Side-chain swaps in a nanobody against an alphaproteobacterial transcriptional regulator

The target, a transcriptional regulator from Alphaproteobacteria or possibly one domain of it: MPTNPEYVDWIVDQLSDFADVTTKRLFGGHAVLKDNLNFGLIFDDELYLKADEQNLQRFKSADSQQFTYQKADKTIYVSFWTVPETVIEDIDEFALWAHDAYDAALRAKKPKKKSKSK

The starting nanobody: EVQLVESGGGLVQAGGSLRLSCAASGRTSNIRAMGWFRQAPGKERTFVARIKLLVGFTYYADSVKGRFTISRDNAKNTVYLQMNSLKPEDTAIYYCAAGFFVRSPDDVDYWGQGTQVTVSS

Here is the predicted structure of the unmutated complex.
């Protein structure tokens, strides 16, 4: 299912109190970014936000669903979870969820390997 | 548990209109979307339209876009499918669907029993 452009615009607008976020096309969806860091995904007009141990409980309490996709014969689970629409509609609450998702994305950032000098 | 009851099907001539209704009852706080799928004889069940119940975003299959309109009445826990400019290829059993996503038959949590729509030429 292609993503509805009006949905993408709505998410960007609702995040305005958090940041001027950007989006990039993915296969069938969009990445949502701040400062070139991906903290959200939009697929099939559903928003997912990055989660780790620090912010996951709020998603579980809301009966949110984890993002998955098929690669070959296995299901790949990715640490992005659906955001309740009640949260998205409340710009102030959404900004809190977005902030915590961005922090989770920062924590997941891989350290760069240092080149060996010889 | 959620129960879905469809109504409004029938026989109509090509170019005509029908309005389907689906009333949800039971534990409706667990559903986030409702929609319609259809099944022609010998075919698999295919997506027609869905609506997100809280925010009201709507989604349509390409074959019905511009002709069908899904809408909701949250006070009645009811969704409607207004079907205009009907074509013989719209002939099918129309099923109400509800759940978290309602994007394909595999992610529908609750189904209605279906209502027949027949479009004659």
């Amino acid at each position: 299912m292609p993503t509805n452009p009006e949905y993408v615009d709505w998410i960007v607008d609702q995040l305005s109190d958090f940041a001027d976020v950007t989006t990039k096309r993915l296969f069938g969806g969009h990445a949502v970014l701040k400062d070139n860091l991906n903290f959200g995904l939009i697929f099939d007009d559903e928003l997912y936000l990055k989660a780790d141990e620090q912010n996951l409980q709020r998603f579980k309490s809301a009966d949110s669903q984890q993002f998955t996709y098929q690669k070959a014969d296995k299901t790949i689970y990715v640490s992005f979870w659906t955001v309740p629409e009640t949260v998205i509609e409340d710009i102030d609450e959404f900004a809190l969820w977005a902030h915590d998702a961005y922090d989770a994305a920062l924590r997941a950032k891989k350290p760069k390997k240092k080149s060996k000098s010889k | 548990e959620v129960q879905l009851v469809e109504s409004g099907g029938g026989l109509v001539q090509a170019g005509g209109s029908l309005r389907l209704s689906c009333a949800a009852s039971g534990r409706t706080s667990n559903i986030r979307a409702m929609g319609w799928f259809r099944q022609a004889p010998g075919k698999e069940r295919t997506f027609v339209a869905r609506i997100k119940l809280l925010v009201g975003f709507t989604y349509y299959a390409d074959s019905v876009k511009g002709r069908f309109t899904i809408s909701r009445d949250n006070a009645k826990n009811t969704v409607y499918l207004q079907m205009n400019s009907l074509k013989p290829e719209d002939t099918a059993i129309y099923y109400c669907a509800a759940g978290f996503f309602v994007r394909s038959p595999d992610d529908v949590d609750y189904w209605g029993q279906g209502t027949q729509v027949t479009v004659s030429s």

The site is strongly acidic. The nanobody's CDR2 lies against the target's helical residues Glu6, Tyr7, Trp10, Glu85, Thr86 and Glu89 and reaches Asp44, Asp45 and Glu46. CDR3 meets Asp44, Glu46, Gln65 and Thr82. Numbering is sequential along each chain, with no antibody scheme. All structures and effects on binding are computational predictions, and none is measured. Each step is compared with the parent, the best design up to that point.

The first step is L54I in CDR2, and the modelled interface improves. The binder's Leu54 rests against the target's Glu85, Thr86 and Glu89, whereas isoleucine keeps only Glu85 and Thr86. A side chain that branches near the backbone may sit more comfortably on this helix. Ile54 enters the parent.

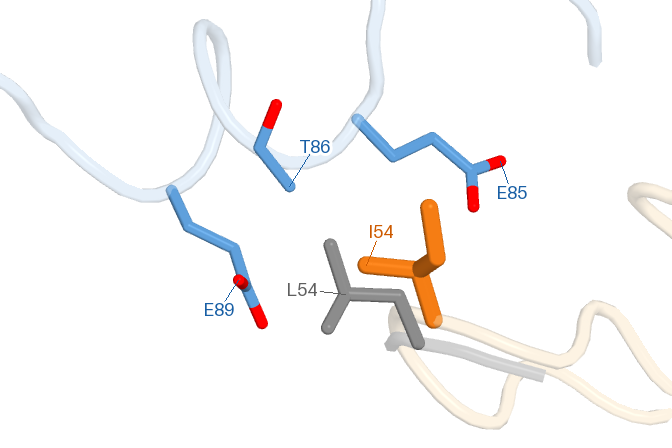
L54I beside target Glu85, Thr86 and Glu89, with the old side chain gray, the new one orange and the target's residues blue. Throughout, dashed lines are the polar contacts of just the one model drawn; only those that persist from model to model count as bonds in the text.

With V55L, next door, the modelled interface stays about level. Leucine covers the target's Trp10, Glu85 and Glu89 just as valine does. Its backbone gains a hydrogen bond to Glu85, but the binder's Lys52 loses one to the backbone of target Asp45, and the two changes may cancel. Val55 stays.

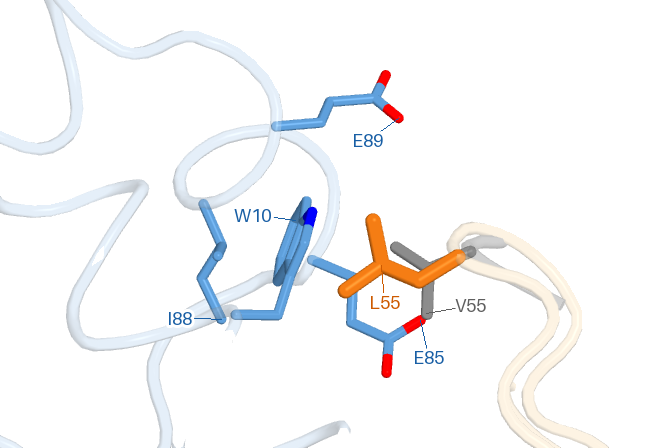
V55L with target Trp10, Glu85, Ile88 and Glu89.

F100L, in CDR3, makes the modelled interface deteriorate sharply. The binder's Phe100 lies on the target's Gln65 and Thr82, and the leucine variant cannot be placed reliably on the target. The flat ring probably offers a surface that leucine cannot match. The swap is dropped.

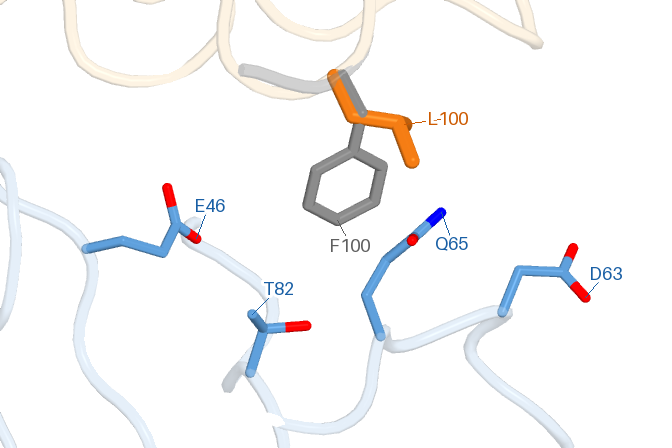
F100L overlaid on the parent's pose, with target Glu46, Asp63, Gln65 and Thr82.

Back in CDR2, F57L brings a steep deterioration of the modelled interface. The parent's Phe57 sits against the target's Glu6, Tyr7 and Trp10, an aromatic patch well suited to another ring. With leucine, no dependable binding mode emerges, so phenylalanine stays.

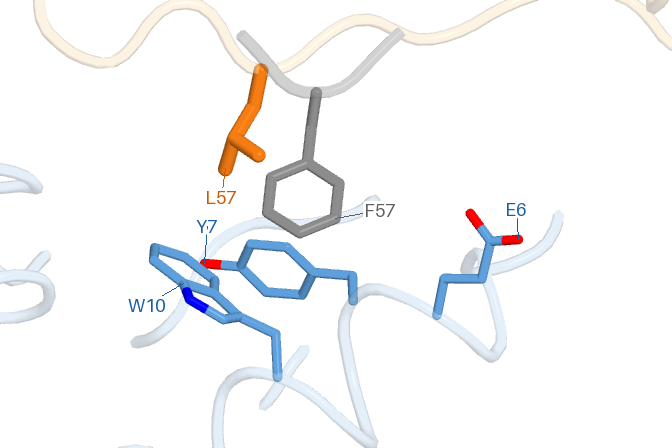
F57L with target Glu6, Tyr7 and Trp10.

When the two are combined as V55L/F57L, the modelled interface again deteriorates severely, and the nanobody's position is uncertain. The larger side chain at 55 does not make up for the missing ring, whose loss was damaging enough alone. The parent is unchanged.

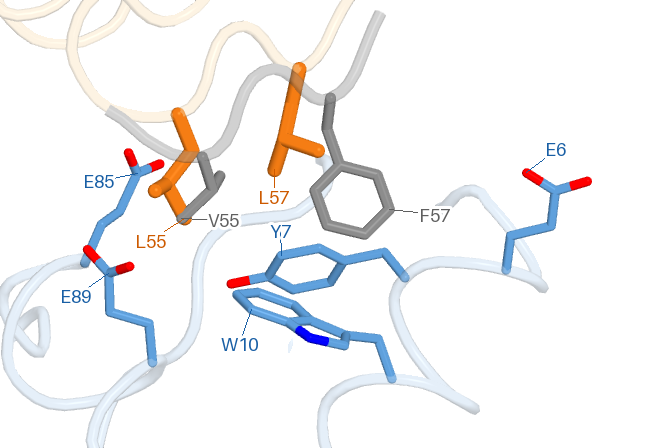
V55L/F57L with target Glu6, Tyr7, Trp10, Glu85 and Glu89.

Under R32D/R50V, the modelled interface deteriorates greatly. The binder's Arg32, in CDR1, only grazes the target's Ala62 and Asp63, while Arg50, in CDR2, hydrogen-bonds to the backbone of Asp44. The variant has no trustworthy placement and is discarded. Trading two positive charges for an acid and a hydrocarbon plausibly disfavors this acidic surface, though the swaps cannot be judged separately.

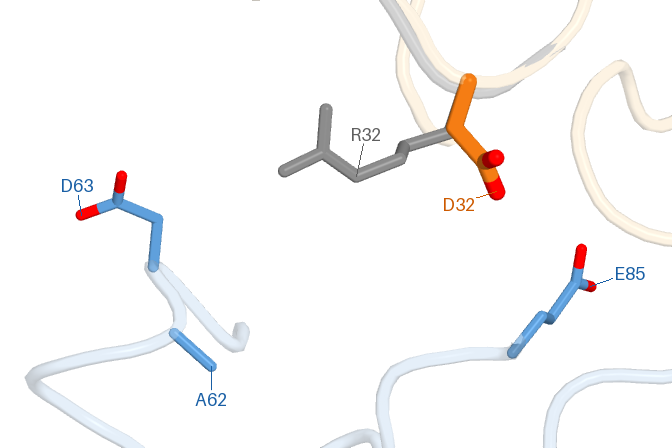
R32D overlaid on the parent's pose, with target Ala62, Asp63 and Glu85.

V102F follows in CDR3, and the modelled interface deteriorates badly, with no settled arrangement of the complex. The binder's Val102 has no consistent contact with the target, so contacts do not explain the result. A bulky ring might disturb the loop carrying Phe100 and Phe101. Valine is retained.

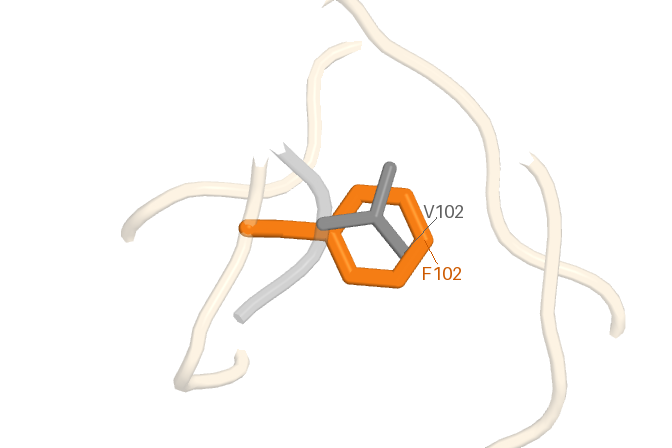
V102F overlaid on the parent's pose, with no target residue near enough to draw.

The modelled interface under V55P/F57H deteriorates heavily. The parent's Val55 and Phe57 flank the target's Trp10, and the variant cannot be docked with any certainty. Proline restricts the backbone and histidine is smaller and more polar than phenylalanine, so either could be responsible. Neither is kept.

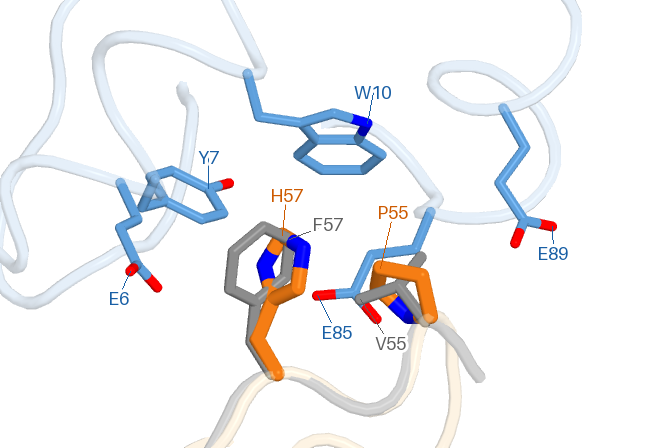
V55P/F57H overlaid on the parent's pose, with target Glu6, Tyr7, Trp10, Glu85 and Glu89.

F101K causes a large deterioration in the modelled interface. The binder's Phe101, in CDR3, lies across the target's Glu46, Gln65 and Thr82. Lysine could in principle pair with Glu46, yet no reliable complex results, which suggests that ring packing matters more here than charge. Phe101 stays.

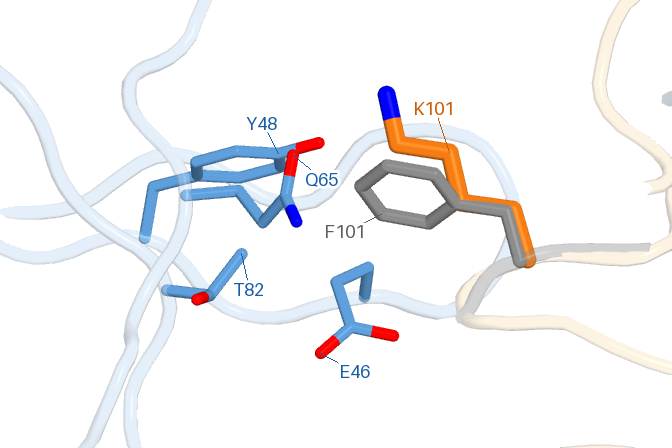
F101K overlaid on the parent's pose, with target Glu46, Tyr48, Gln65 and Thr82.

I54V shortens the side chain at 54, and the modelled interface improves. Valine touches the same target residues as isoleucine, Glu85 and Thr86, so the contacts leave the gain unexplained. The progression from leucine through isoleucine to valine suggests that a compact, beta-branched residue fits best. Val54 is carried forward.

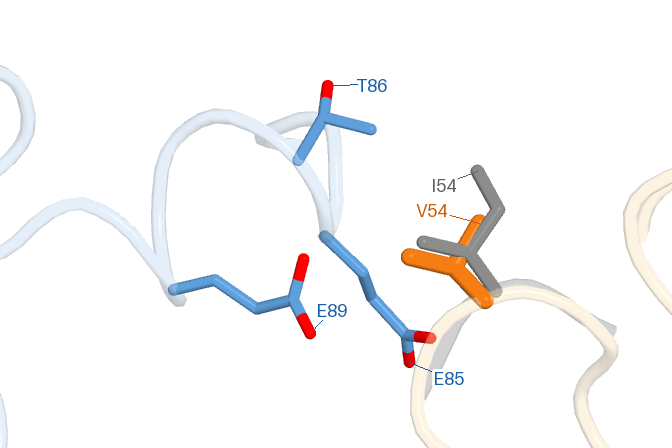
I54V with target Glu85, Thr86 and Glu89.

V55L/F57L returns on this new parent, and the modelled interface deteriorates, though less drastically than before. Of the target's Glu6, Tyr7 and Trp10, Leu57 reaches only Tyr7. Leu55 keeps Trp10 and Glu85, adding a backbone hydrogen bond to the latter, but leaves Glu89. The binder's Lys52 also stops packing against Glu85, and Val54 against Thr86. CDR2 appears to sit more loosely, and the pair is rejected.

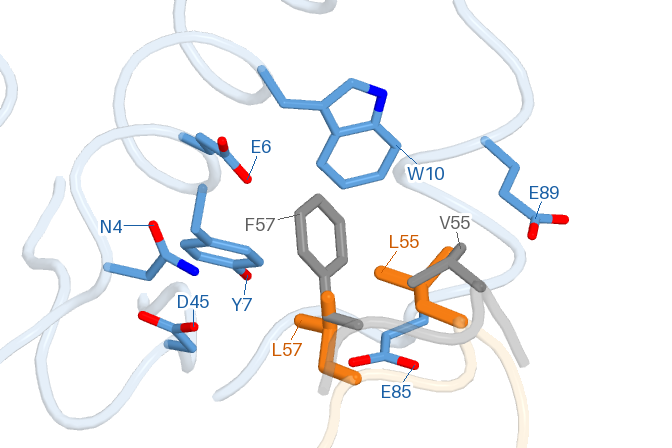
V55L/F57L with target Glu6, Tyr7, Trp10, Glu85 and Glu89 among the residues drawn.

With R32Q/F100I, the modelled interface deteriorates. In this parent, Arg32 hydrogen-bonds to the backbone of target Ala62, whereas glutamine merely brushes Pro84 and Glu85. Ile100 skims the target's Glu46 and Gln65 in place of the ring's packing on Gln65 and Thr82, and the binder's Arg50 loses its bond to Asp44. The result agrees with F100L, but either swap may contribute, and both are dropped.

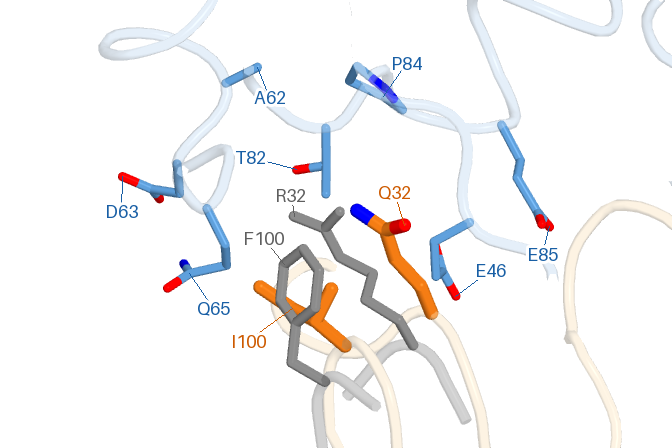
R32Q/F100I with target Glu46, Ala62, Gln65, Thr82, Pro84 and Glu85.

V55I/F57H leads the modelled interface to deteriorate sharply, leaving the nanobody without a clear placement against the target's Tyr7 and Trp10. Isoleucine is a mild change from valine, and every variant lacking Phe57 so far has lost ground, so histidine is the likelier cause, although it is not tested alone. The parent stands.

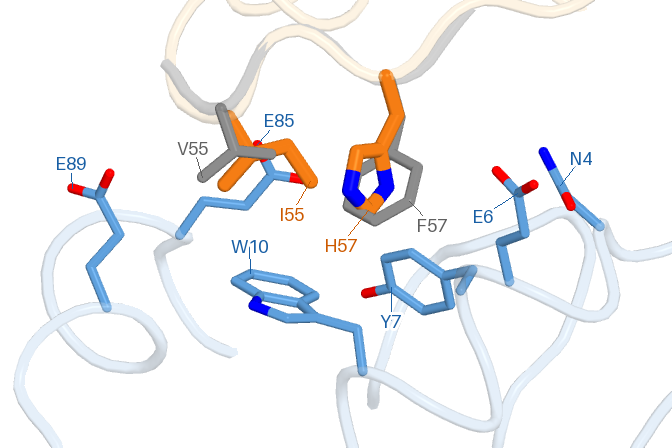
V55I/F57H overlaid on the parent's pose, with target Glu6, Tyr7, Trp10, Glu85 and Glu89.

For R50K/Y59F, both in CDR2, the modelled interface improves. Lys50 gives up arginine's hydrogen bond to the backbone of target Asp44 and lies against Met1. The parent's Tyr59 packs only against Met1, while Phe59 also reaches Asn4, Tyr7 and Asp45. The binder's Lys52 picks up Tyr7, and the backbone of Thr58 bonds to target Asn4. Closer engagement of the target's N-terminus may explain the gain, but this step cannot apportion it. Both swaps join the parent.

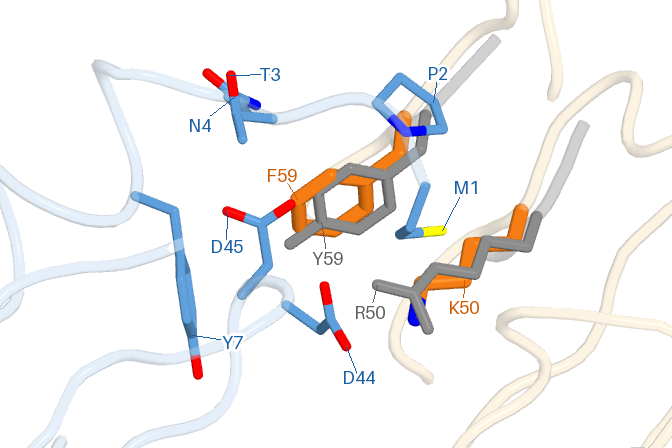
R50K/Y59F with target Met1, Asn4, Tyr7, Asp44 and Asp45 among the residues drawn.

After K52Y, the modelled interface deteriorates steeply. The binder's Lys52, in CDR2, forms salt bridges with the target's Glu46 and Glu85, hydrogen-bonds to the backbone of Asp45 and packs against Tyr7 and Glu85. Tyrosine is bulky and uncharged, presumably a poor fit between two carboxylates, and the variant finds no convincing position. Lysine stays.

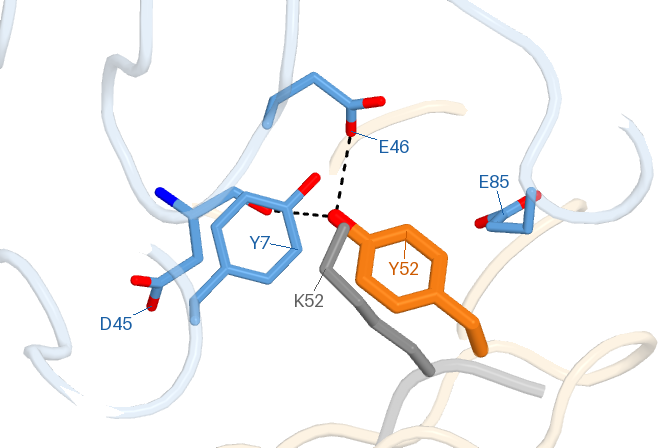
K52Y with target Tyr7, Asp45, Glu46 and Glu85.

F59Y restores the hydroxyl, and the modelled interface improves greatly. Tyr59 hydrogen-bonds to the target's Asp45 and packs along Met1, Pro2, Thr3, Asn4 and Asp45, leaving Tyr7. The binder's Val55 gains a backbone bond to Glu85 and Phe57 reaches Asn4, while the Lys52 contact with Tyr7 and the Thr58 bond to Asn4 disappear. The hydroxyl probably anchors the ring. This new parent differs from the design before R50K/Y59F only by Lys50, so that swap is favorable in its own right.

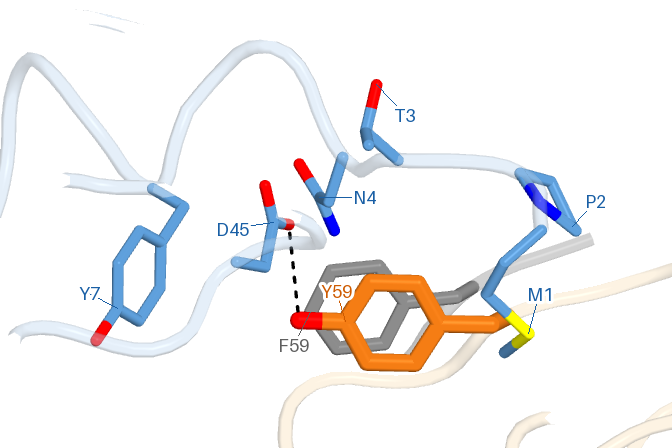
F59Y with target Met1, Pro2, Thr3, Asn4, Tyr7 and Asp45.

K52R/R103D makes the modelled interface deteriorate severely. Arg52 keeps lysine's salt bridges and hydrogen bond but no longer packs against target Glu85. In CDR3, Asp103 retains target Met1 but loses arginine's packing and salt bridge with Asp44, setting like charges near each other. The binder's Arg32 trades its Ala62 bond for salt bridges to Glu46 and Glu85, and Val54 gains Glu89, while Val55 loses its bond to Glu85 and Phe101 leaves Thr82. The charge reversal is a plausible cause, but neither swap is isolated, and neither is kept.

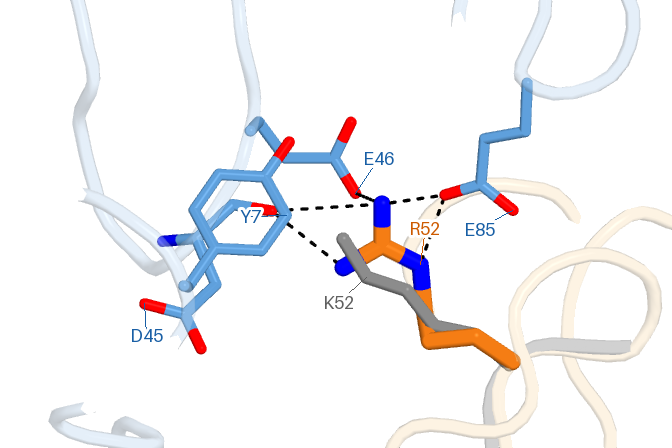
K52R with target Tyr7, Asp45, Glu46 and Glu85.

The best design overall carries R50K/L54V, and its modelled interface is confidently placed and greatly improved over the start: EVQLVESGGGLVQAGGSLRLSCAASGRTSNIRAMGWFRQAPGKERTFVAKIKLVVGFTYYADSVKGRFTISRDNAKNTVYLQMNSLKPEDTAIYYCAAGFFVRSPDDVDYWGQGTQVTVSS

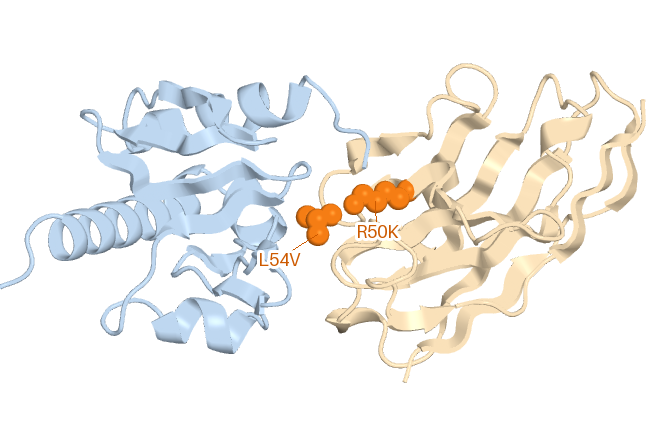
The whole final complex, with the target pale blue, the binder pale orange and side chains that differ from the start as orange spheres.

For this target, the predictions favor aromatic packing supported by well-placed positive charges. The binder's Phe57 suits the target's Tyr7 and Trp10 patch, Phe100 and Phe101 cover Gln65 and Thr82, and Tyr59 follows the N-terminus with its hydroxyl on Asp45. Lys52 suits the space between the target's Glu46 and Glu85, and lysine is preferred to arginine at 50, beside Met1. Arg32 near Ala62 and Arg103 against Asp44 look worth keeping, though both are only changed in paired swaps. A compact valine is favored at 54, while 55 accepts valine or leucine. The predictions argue against replacing the phenylalanines with aliphatic or polar side chains, placing a ring at 52 or 102, and turning basic residues into acids opposite this acidic surface.